Engineer: The target is a bacterial type II toxin-antitoxin system RelE/ParE family toxin: MSKITKKPKEYVAFNGSKFVIEWYFDCKGHSSSLGYFESLSEDEQIKALGLFELMGKIGSIRNKTKFNYEEDKIYAFKPQPHRFLCFFFSGGKIIITNAFHKKTNKLPKGEKEKALKCKDDYELRILRGDYYE

The starting nanobody, numbered sequentially rather than by an antibody scheme: QVQLQESGGGLVQAGGSLRLSCAASGIPIRSAFNAWYRQTPGKQRERIAIILTGGTTYYVDSVKGRFTISRDDAKNTMYLQMNSLIPEDTAVYYCNLIDFDERAITEFWGRGTQVTVSS

Modelled complex:
């Protein structure tokens, strides 16, 4: 018997015609990237949402200070000084894994490892049919 | 000229409901982010709800599950349905549009409408 009340996960960060951008949720129903976003000031949130809109509607952001490839198929939205790590997935999806405050020019190894773990978990749970439940 | 007009504010008993409306002219609201803010005396105005151009919504924790932002593109009007009101919801409520035009962000504001929740 499942729980009689359960809040639905709010996967969609921005619903665009070129891409649907989503917050990643772990198997316990937590999203560190959504939590990070919710901790930002109102102005910082609008900057992030504006980048999500641009990517979701247009399908590209050529300005590398706003969006760029990092490594190992991990990309970043860059509403300065914050970075939201993400990856592209089939069916026109971009999945935001984790976020952090930029301190240096380099992607911190701990943040990269978190993004890769989220990517692996997402892809595995999609394969099993368990993710969007 | 972009104009926003709020309506639906007033006095309501705790536990009650109100629906705020914000009619817009001069801009299609479907092309902008639509938001509701509120301000209590002595505090900064805060955004409590936003609906994006693609329909995704975000709420602050204090109103989640009680308030619902929506819009009617045909009437060019956004709404805030406010249920289970408590005295702490007493504030001036403002509607807001946030328009992204290439390299600029432009905001438009209503004049505000008073909501008073009596115990």
């Amino acid at each position: 018997m499942s729980k009689i009340t359960k809040k639905p996960k709010e996967y969609v960060a921005f619903n665009g015609s070129k891409f649907v951008i989503e917050w990643y949720f772990d198997c316990k129903g937590h999203s560190s990237s959504l939590g990070y976003f919710e901790s930002l000031s109102e102005d910082e949130q609008i900057k992030a949402l504006g980048l999500f809109e641009l990517m979701g509607k247009i399908g590209s952001i050529r300005n590398k200070t706003k969006f760029n490839y990092e490594e190992d198929k991990i990309y970043a939205f860059k509403p300065q000084p914050h970075r939201f790590l993400c990856f592209f997935f089939s069916g026109g999806k971009i999945i935001i894994t984790n976020a952090f405050h930029k301190k240096t020019n380099k992607l911190p190894k701990g943040e990269k490892e978190k993004a890769l773990k989220c990517k692996d978990d997402y892809e595995l749970r999609i394969l099993r049919g368990d993710y969007y439940e | 000229q972009v104009q926003l007009q709020e309506s639906g504010g007033g006095l309501v008993q705790a536990g009650g409901s109100l629906r705020l409306s914000c009619a817009a002219s001069g801009i299609p609201i479907r092309s902008a982010f639509n938001a509701w803010y509120r301000q209590t005396p002595g505090k900064q105005r805060e955004r409590i709800a936003i609906i994006l151009t693609g329909g995704t919504t975000y709420y602050v924790d204090s109103v989640k599950g009680r308030f619902t932002i929506s819009r009617d593109d045909a009437k060019n009007t956004m709404y805030l349905q406010m249920n289970s009101l408590i005295p702490e919801d007493t504030a001036v409520y403002y509607c807001n549009l946030i328009d992204f035009d290439e390299r600029a962000i432009t905001e438009f504001w209503g004049r505000g409408t008073q909501v008073t929740v009596s115990s």

Analyst: Every structure and every effect of a sequence change here is computed, not measured.

Engineer: Take F to L at position 33, T to Q at 56 and T to I at 57. F33 rests on target L49 and E53, T56 grazes target residues 12 to 15, and T57 has no steady partner. Which way would binding move?

Analyst: Sharply downward, most likely, with no reliable pose. Losing the ring at 33 may cost packing, but the three replacements cannot be separated.

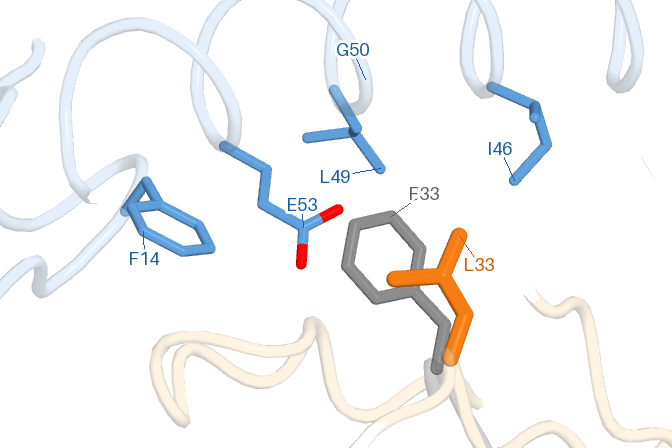
F to L at 33, overlaid on the earlier pose near target L49 and E53, with the old side chain gray, the new orange and target residues blue. Only one of the repeated predictions is pictured each time, with dashes for its possible hydrogen bonds; the text counts only contacts that most of the models share.

Engineer: Predict complex formation with G to D at 54, T to I at 56 and F to W at 100. G54 skims target F14 and N15, and F100 lies against target G50.

Analyst: It is predicted to be favoured, and this mutant becomes the incumbent. D54 packs on target F14 and N15 and hydrogen-bonds to the N15 backbone. I56 meets target V12, W100 spreads over target G50, L51 and L54, and binder T53 gains a hydrogen bond to target K57. Glycine leaves room on a helix for a broad ring, which plausibly helps, though the credit is shared.

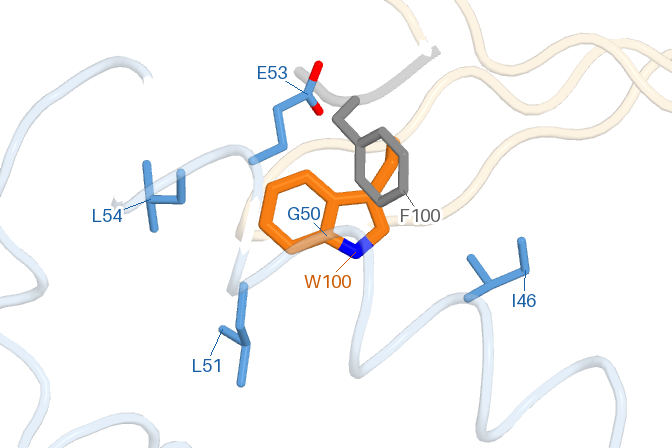
F to W at 100, beside target G50, L51 and L54.

Engineer: How does a mutant with Y to V at 58 and W to F at 100 bind? Y58 hydrogen-bonds to target W23 and the A13 backbone, and packs against target W23, F37 and L49.

Analyst: Far more weakly than the incumbent, by prediction, with no dependable pose. The starting design tolerates F100, so I suspect valine, which has neither tyrosine's reach nor its hydroxyl.

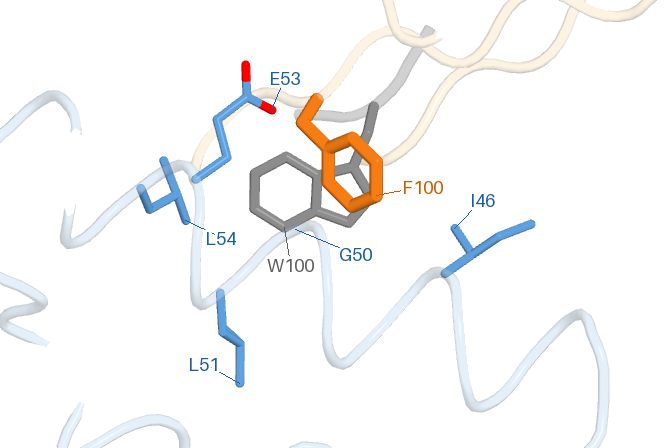
W to F at 100, near target G50, L51 and L54.

Engineer: Does affinity rise or fall with D to M at 54, I to T at 56 and W to F at 100, which touch target F14 and N15, V12, and the G50 patch respectively?

Analyst: Neither; predicted affinity is about conserved, and the incumbent stays. The pose changes, however. M54 lies on target E113, L116, K117 and D120, F100 on target F89, E123 and L127, and T56 has no steady contact. This says little about the original site.

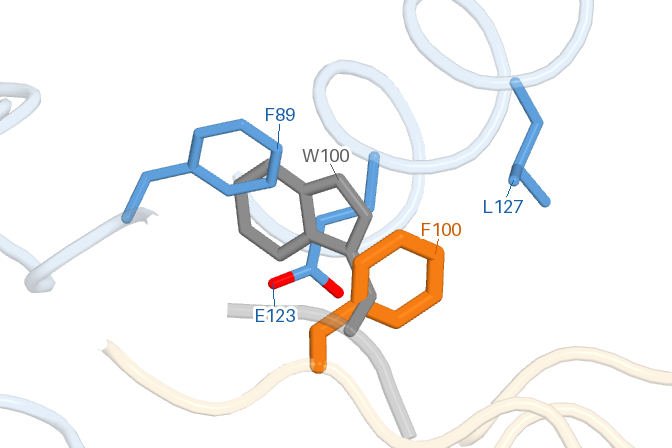
W to F at 100, with the old binder overlaid on the new pose near target F89, E123 and L127.

Engineer: What follows from F to I at 33 and E to L at 102? F33 now covers target L49, G50 and E53, while E102 touches target L54 and K66.

Analyst: Predicted binding becomes much weaker, and no pose is trustworthy. Losing a flat ring, or an acid near a lysine, could each contribute.

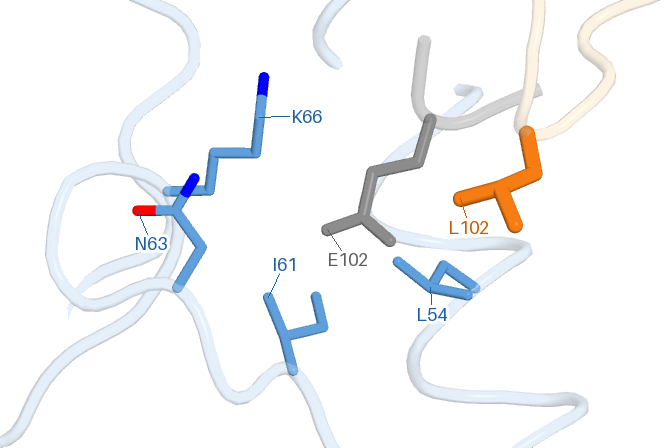
E to L at 102, overlaid on the earlier pose near target L54 and K66.

Engineer: Is binding tighter or looser with just Y to F at 58, the residue that hydrogen-bonds to target A13 and W23?

Analyst: Far looser, the prediction says. The ring still packs on target W23, F37 and L49, but both hydrogen bonds vanish. Only the hydroxyl differs, so it appears to be a key anchor.

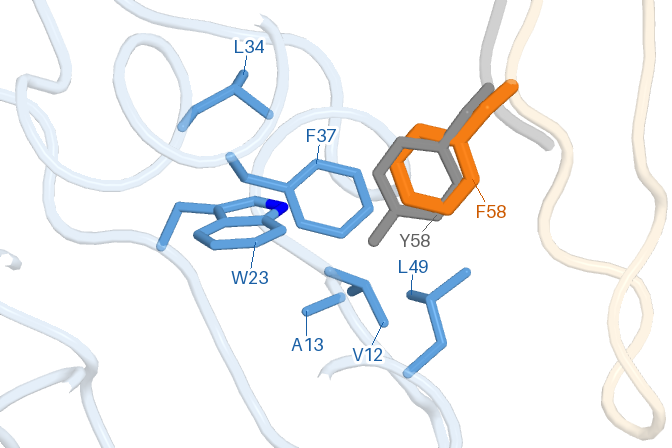
Y to F at 58, among target A13, W23, F37 and L49.

Engineer: Suppose the incumbent acquires I to K at 50, D to Y at 54 and W to S at 100. I50 brushes target I46 and L49, D54 holds target N15, and W100 covers target G50. Where does binding go?

Analyst: Steeply down, most likely, without a credible pose. A charge beside hydrophobic residues, bulk at 54 and a lost ring are all possible causes.

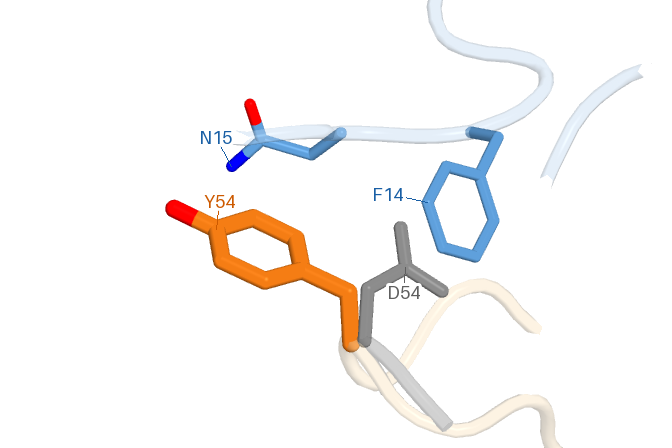
D to Y at 54, overlaid on the earlier pose near target F14 and N15.

Engineer: What about complex formation with D to N at 54, I to V at 56 and E to F at 102? Their target partners are F14 and N15, V12, and L54 and K66, respectively.

Analyst: It is predicted to be strongly disfavoured, with no settled pose. Two replacements are conservative, but the mutant sheds two acids near a lysine-bearing surface, which might matter.

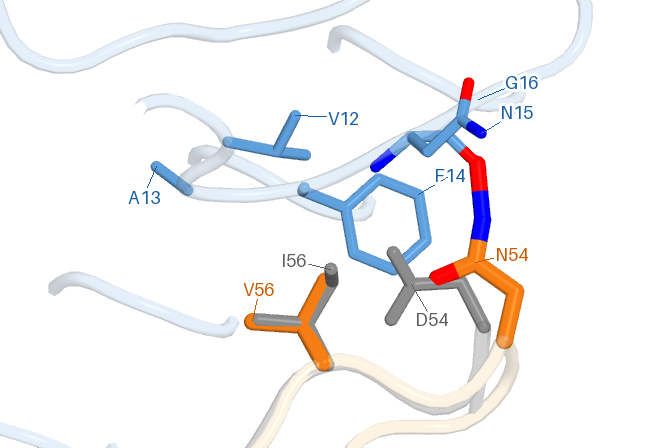
D to N at 54 and I to V at 56, near target V12, F14 and N15.

Engineer: Describe binding with F to W at 33, I to V at 56 and E to S at 107. F33 sits over target L49, G50 and E53, I56 touches target V12, and E107 lies near the like-charged target D43.

Analyst: It is modelled as weaker than the incumbent's. W33 adds target I46 and a hydrogen bond to E53, V56 shifts to target A13, and S107 has no steady partner. Binder I98 loses target I46, and binder E102 loses target K66. The larger ring may displace its neighbours, though it is not changed alone.

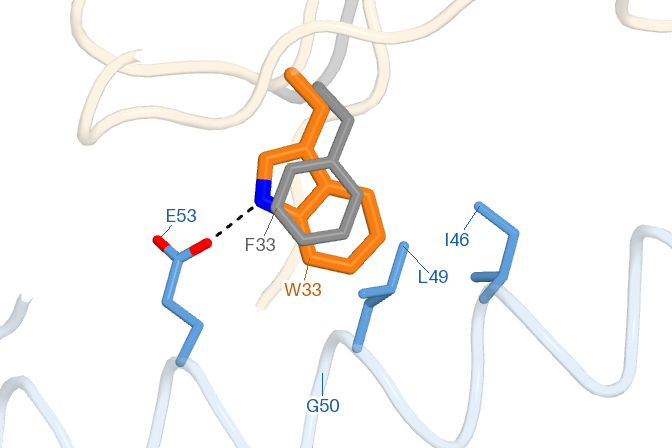
F to W at 33, against target I46, L49, G50 and E53.

Engineer: Does D to L at 99, a residue without steady target contact, gain or lose affinity?

Analyst: It gains predicted affinity and becomes the incumbent. L99 makes no steady contact either, and binder E102 loses target K66, so the contacts don't explain it. An effect on the shape of CDR3 is one possibility.

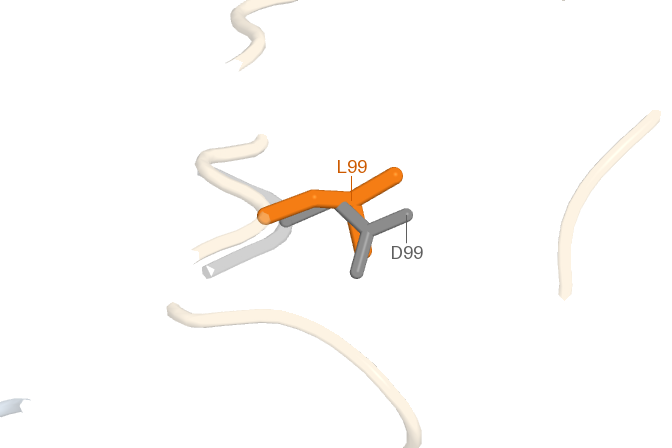
D to L at 99, with no target residue close enough to draw.

Engineer: What is the consequence of I to F at 50, D to F at 54 and I to Q at 105? I50 lightly touches target I46 and L49, D54 bonds to target N15, and I105 leans on target I46.

Analyst: Binding is expected to become much weaker, with no reliable pose. The rings may crowd the interface, and glutamine may suit target I46 poorly.

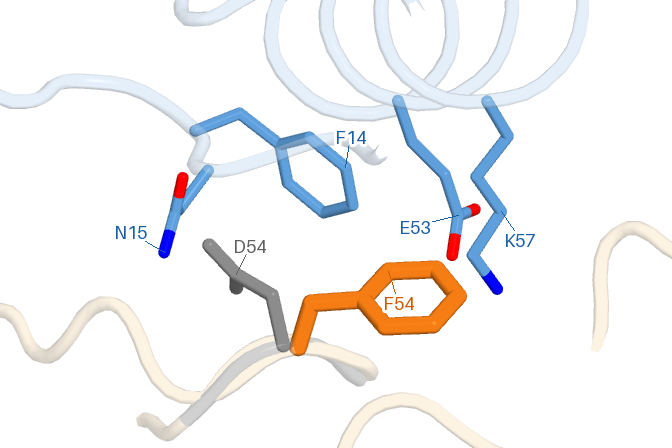
D to F at 54, overlaid on the earlier pose near target F14 and N15.

Engineer: Tighter or looser with N to L at 34 and E to H at 107? N34 has no steady contact, and E107 still faces target D43.

Analyst: Tighter, by prediction, making this the incumbent. H107 hydrogen-bonds to target D43, binder I105 packs on D43 too, and binder Y37 gains packing and a hydrogen bond with target E42. Binder R47 loses target I46. Relieving charge repulsion is a plausible reason, though L34, still without steady contact, could help indirectly.

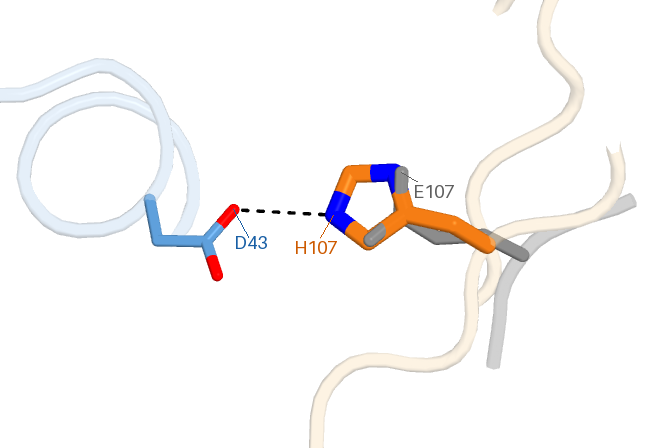
E to H at 107, beside target D43.

Engineer: Where would L to A at 52, D to A at 54 and Y to E at 58 move binding? L52 rests on target F14 and L49, D54 on target F14 and N15, and Y58 on target W23, F37 and L49.

Analyst: Far downward, most likely, leaving no convincing pose. The mutant probably strips away too much packing while pushing a charge into a hydrophobic patch.

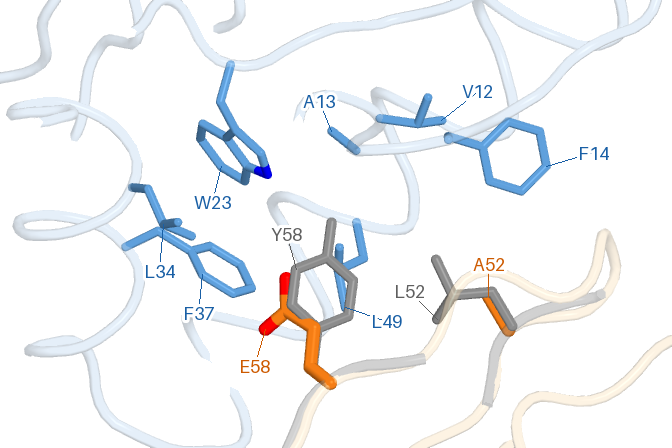
Y to E at 58 and L to A at 52, overlaid on the earlier pose near target F14, W23, F37 and L49.

Engineer: Predict complex formation with F to I at 33 and D to V at 54. F33 now spans target I46, L49, G50 and E53, and D54 still bonds to target N15.

Analyst: It is predicted to be heavily disfavoured, with the pose uncertain. Isoleucine may cover the helix less well, and valine's side chain cannot hydrogen-bond.

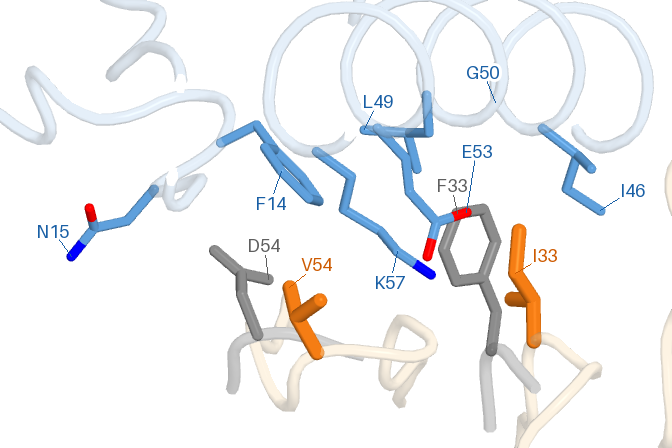
D to V at 54 and F to I at 33, near target F14, N15, L49 and E53.

Engineer: How does binding compare with L to D at 52 and I to V at 98? L52 contacts target F14 and L49, and I98 contacts target I46.

Analyst: It is modelled as far weaker. V98 keeps target I46, but D52 retains only target F14. Packing on target E53 passes from binder F33 to T53. A charge on this hydrophobic surface is the likelier cause.

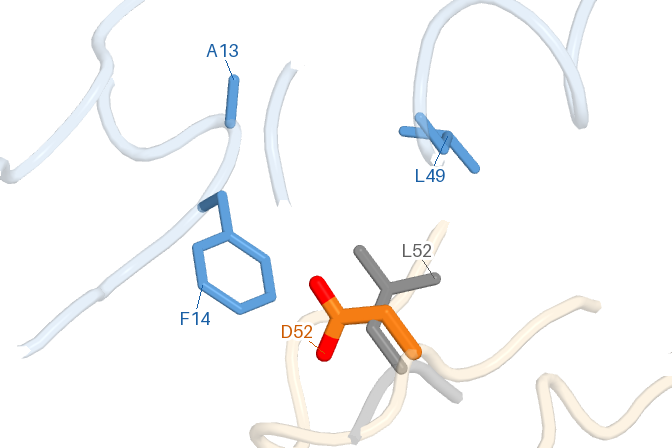
L to D at 52, near target F14 and L49.

Engineer: Is affinity gained or lost with H to N at 107, which hydrogen-bonds to target D43?

Analyst: Neither; predicted affinity is about conserved, and the incumbent stays. Both N107 and binder I105 lack steady contact with target D43. Avoiding an acid here may therefore matter more than the hydrogen bond.

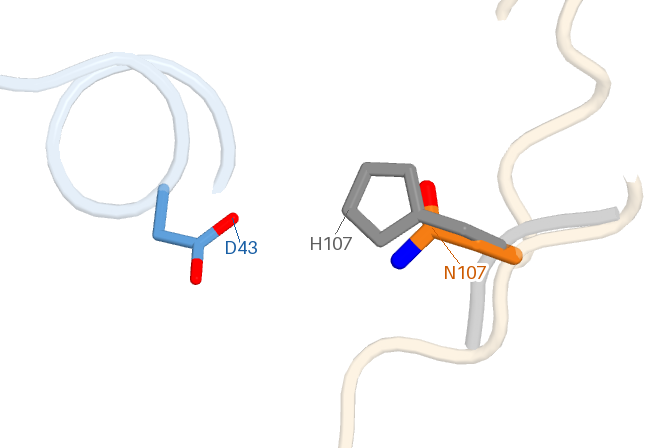
H to N at 107, near target D43.

Engineer: Which design is best overall?

Analyst: The one carrying L34, D54, I56, L99, W100 and H107. It has a confidently modelled interface and is predicted to bind far better than the start: QVQLQESGGGLVQAGGSLRLSCAASGIPIRSAFLAWYRQTPGKQRERIAIILTDGITYYVDSVKGRFTISRDDAKNTMYLQMNSLIPEDTAVYYCNLILWDERAITHFWGRGTQVTVSS

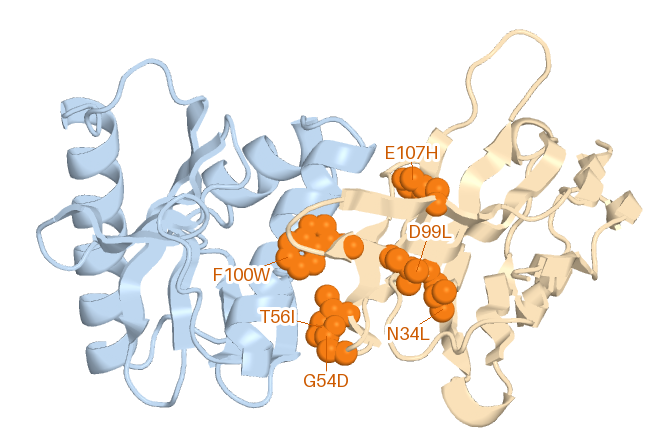
The final complex, with the target pale blue, the binder pale orange and side chains that differ from the start as orange spheres.

Engineer: What does this target want from a binder?

Analyst: The predictions favour tyrosine at binder position 58, its ring on target W23, F37 and L49 and its hydroxyl bonded to A13 and W23. They favour hydrophobic cover for the target helix from I46 to L54, supplied by binder F33, L52, I98, W100 and I105, with I56 on target V12.

Hydrogen bonds surround that core: binder D54 to target N15, T53 to target E53 and K57, and Y37 and R47 to target E42. Leucine is favoured at binder 99, and histidine or asparagine at 107.

They argue against losing the hydroxyl at 58 and, less firmly because those replacements come in groups, against charges on the hydrophobic patch, aliphatic residues at 33, replacing D54, or an acid facing target D43.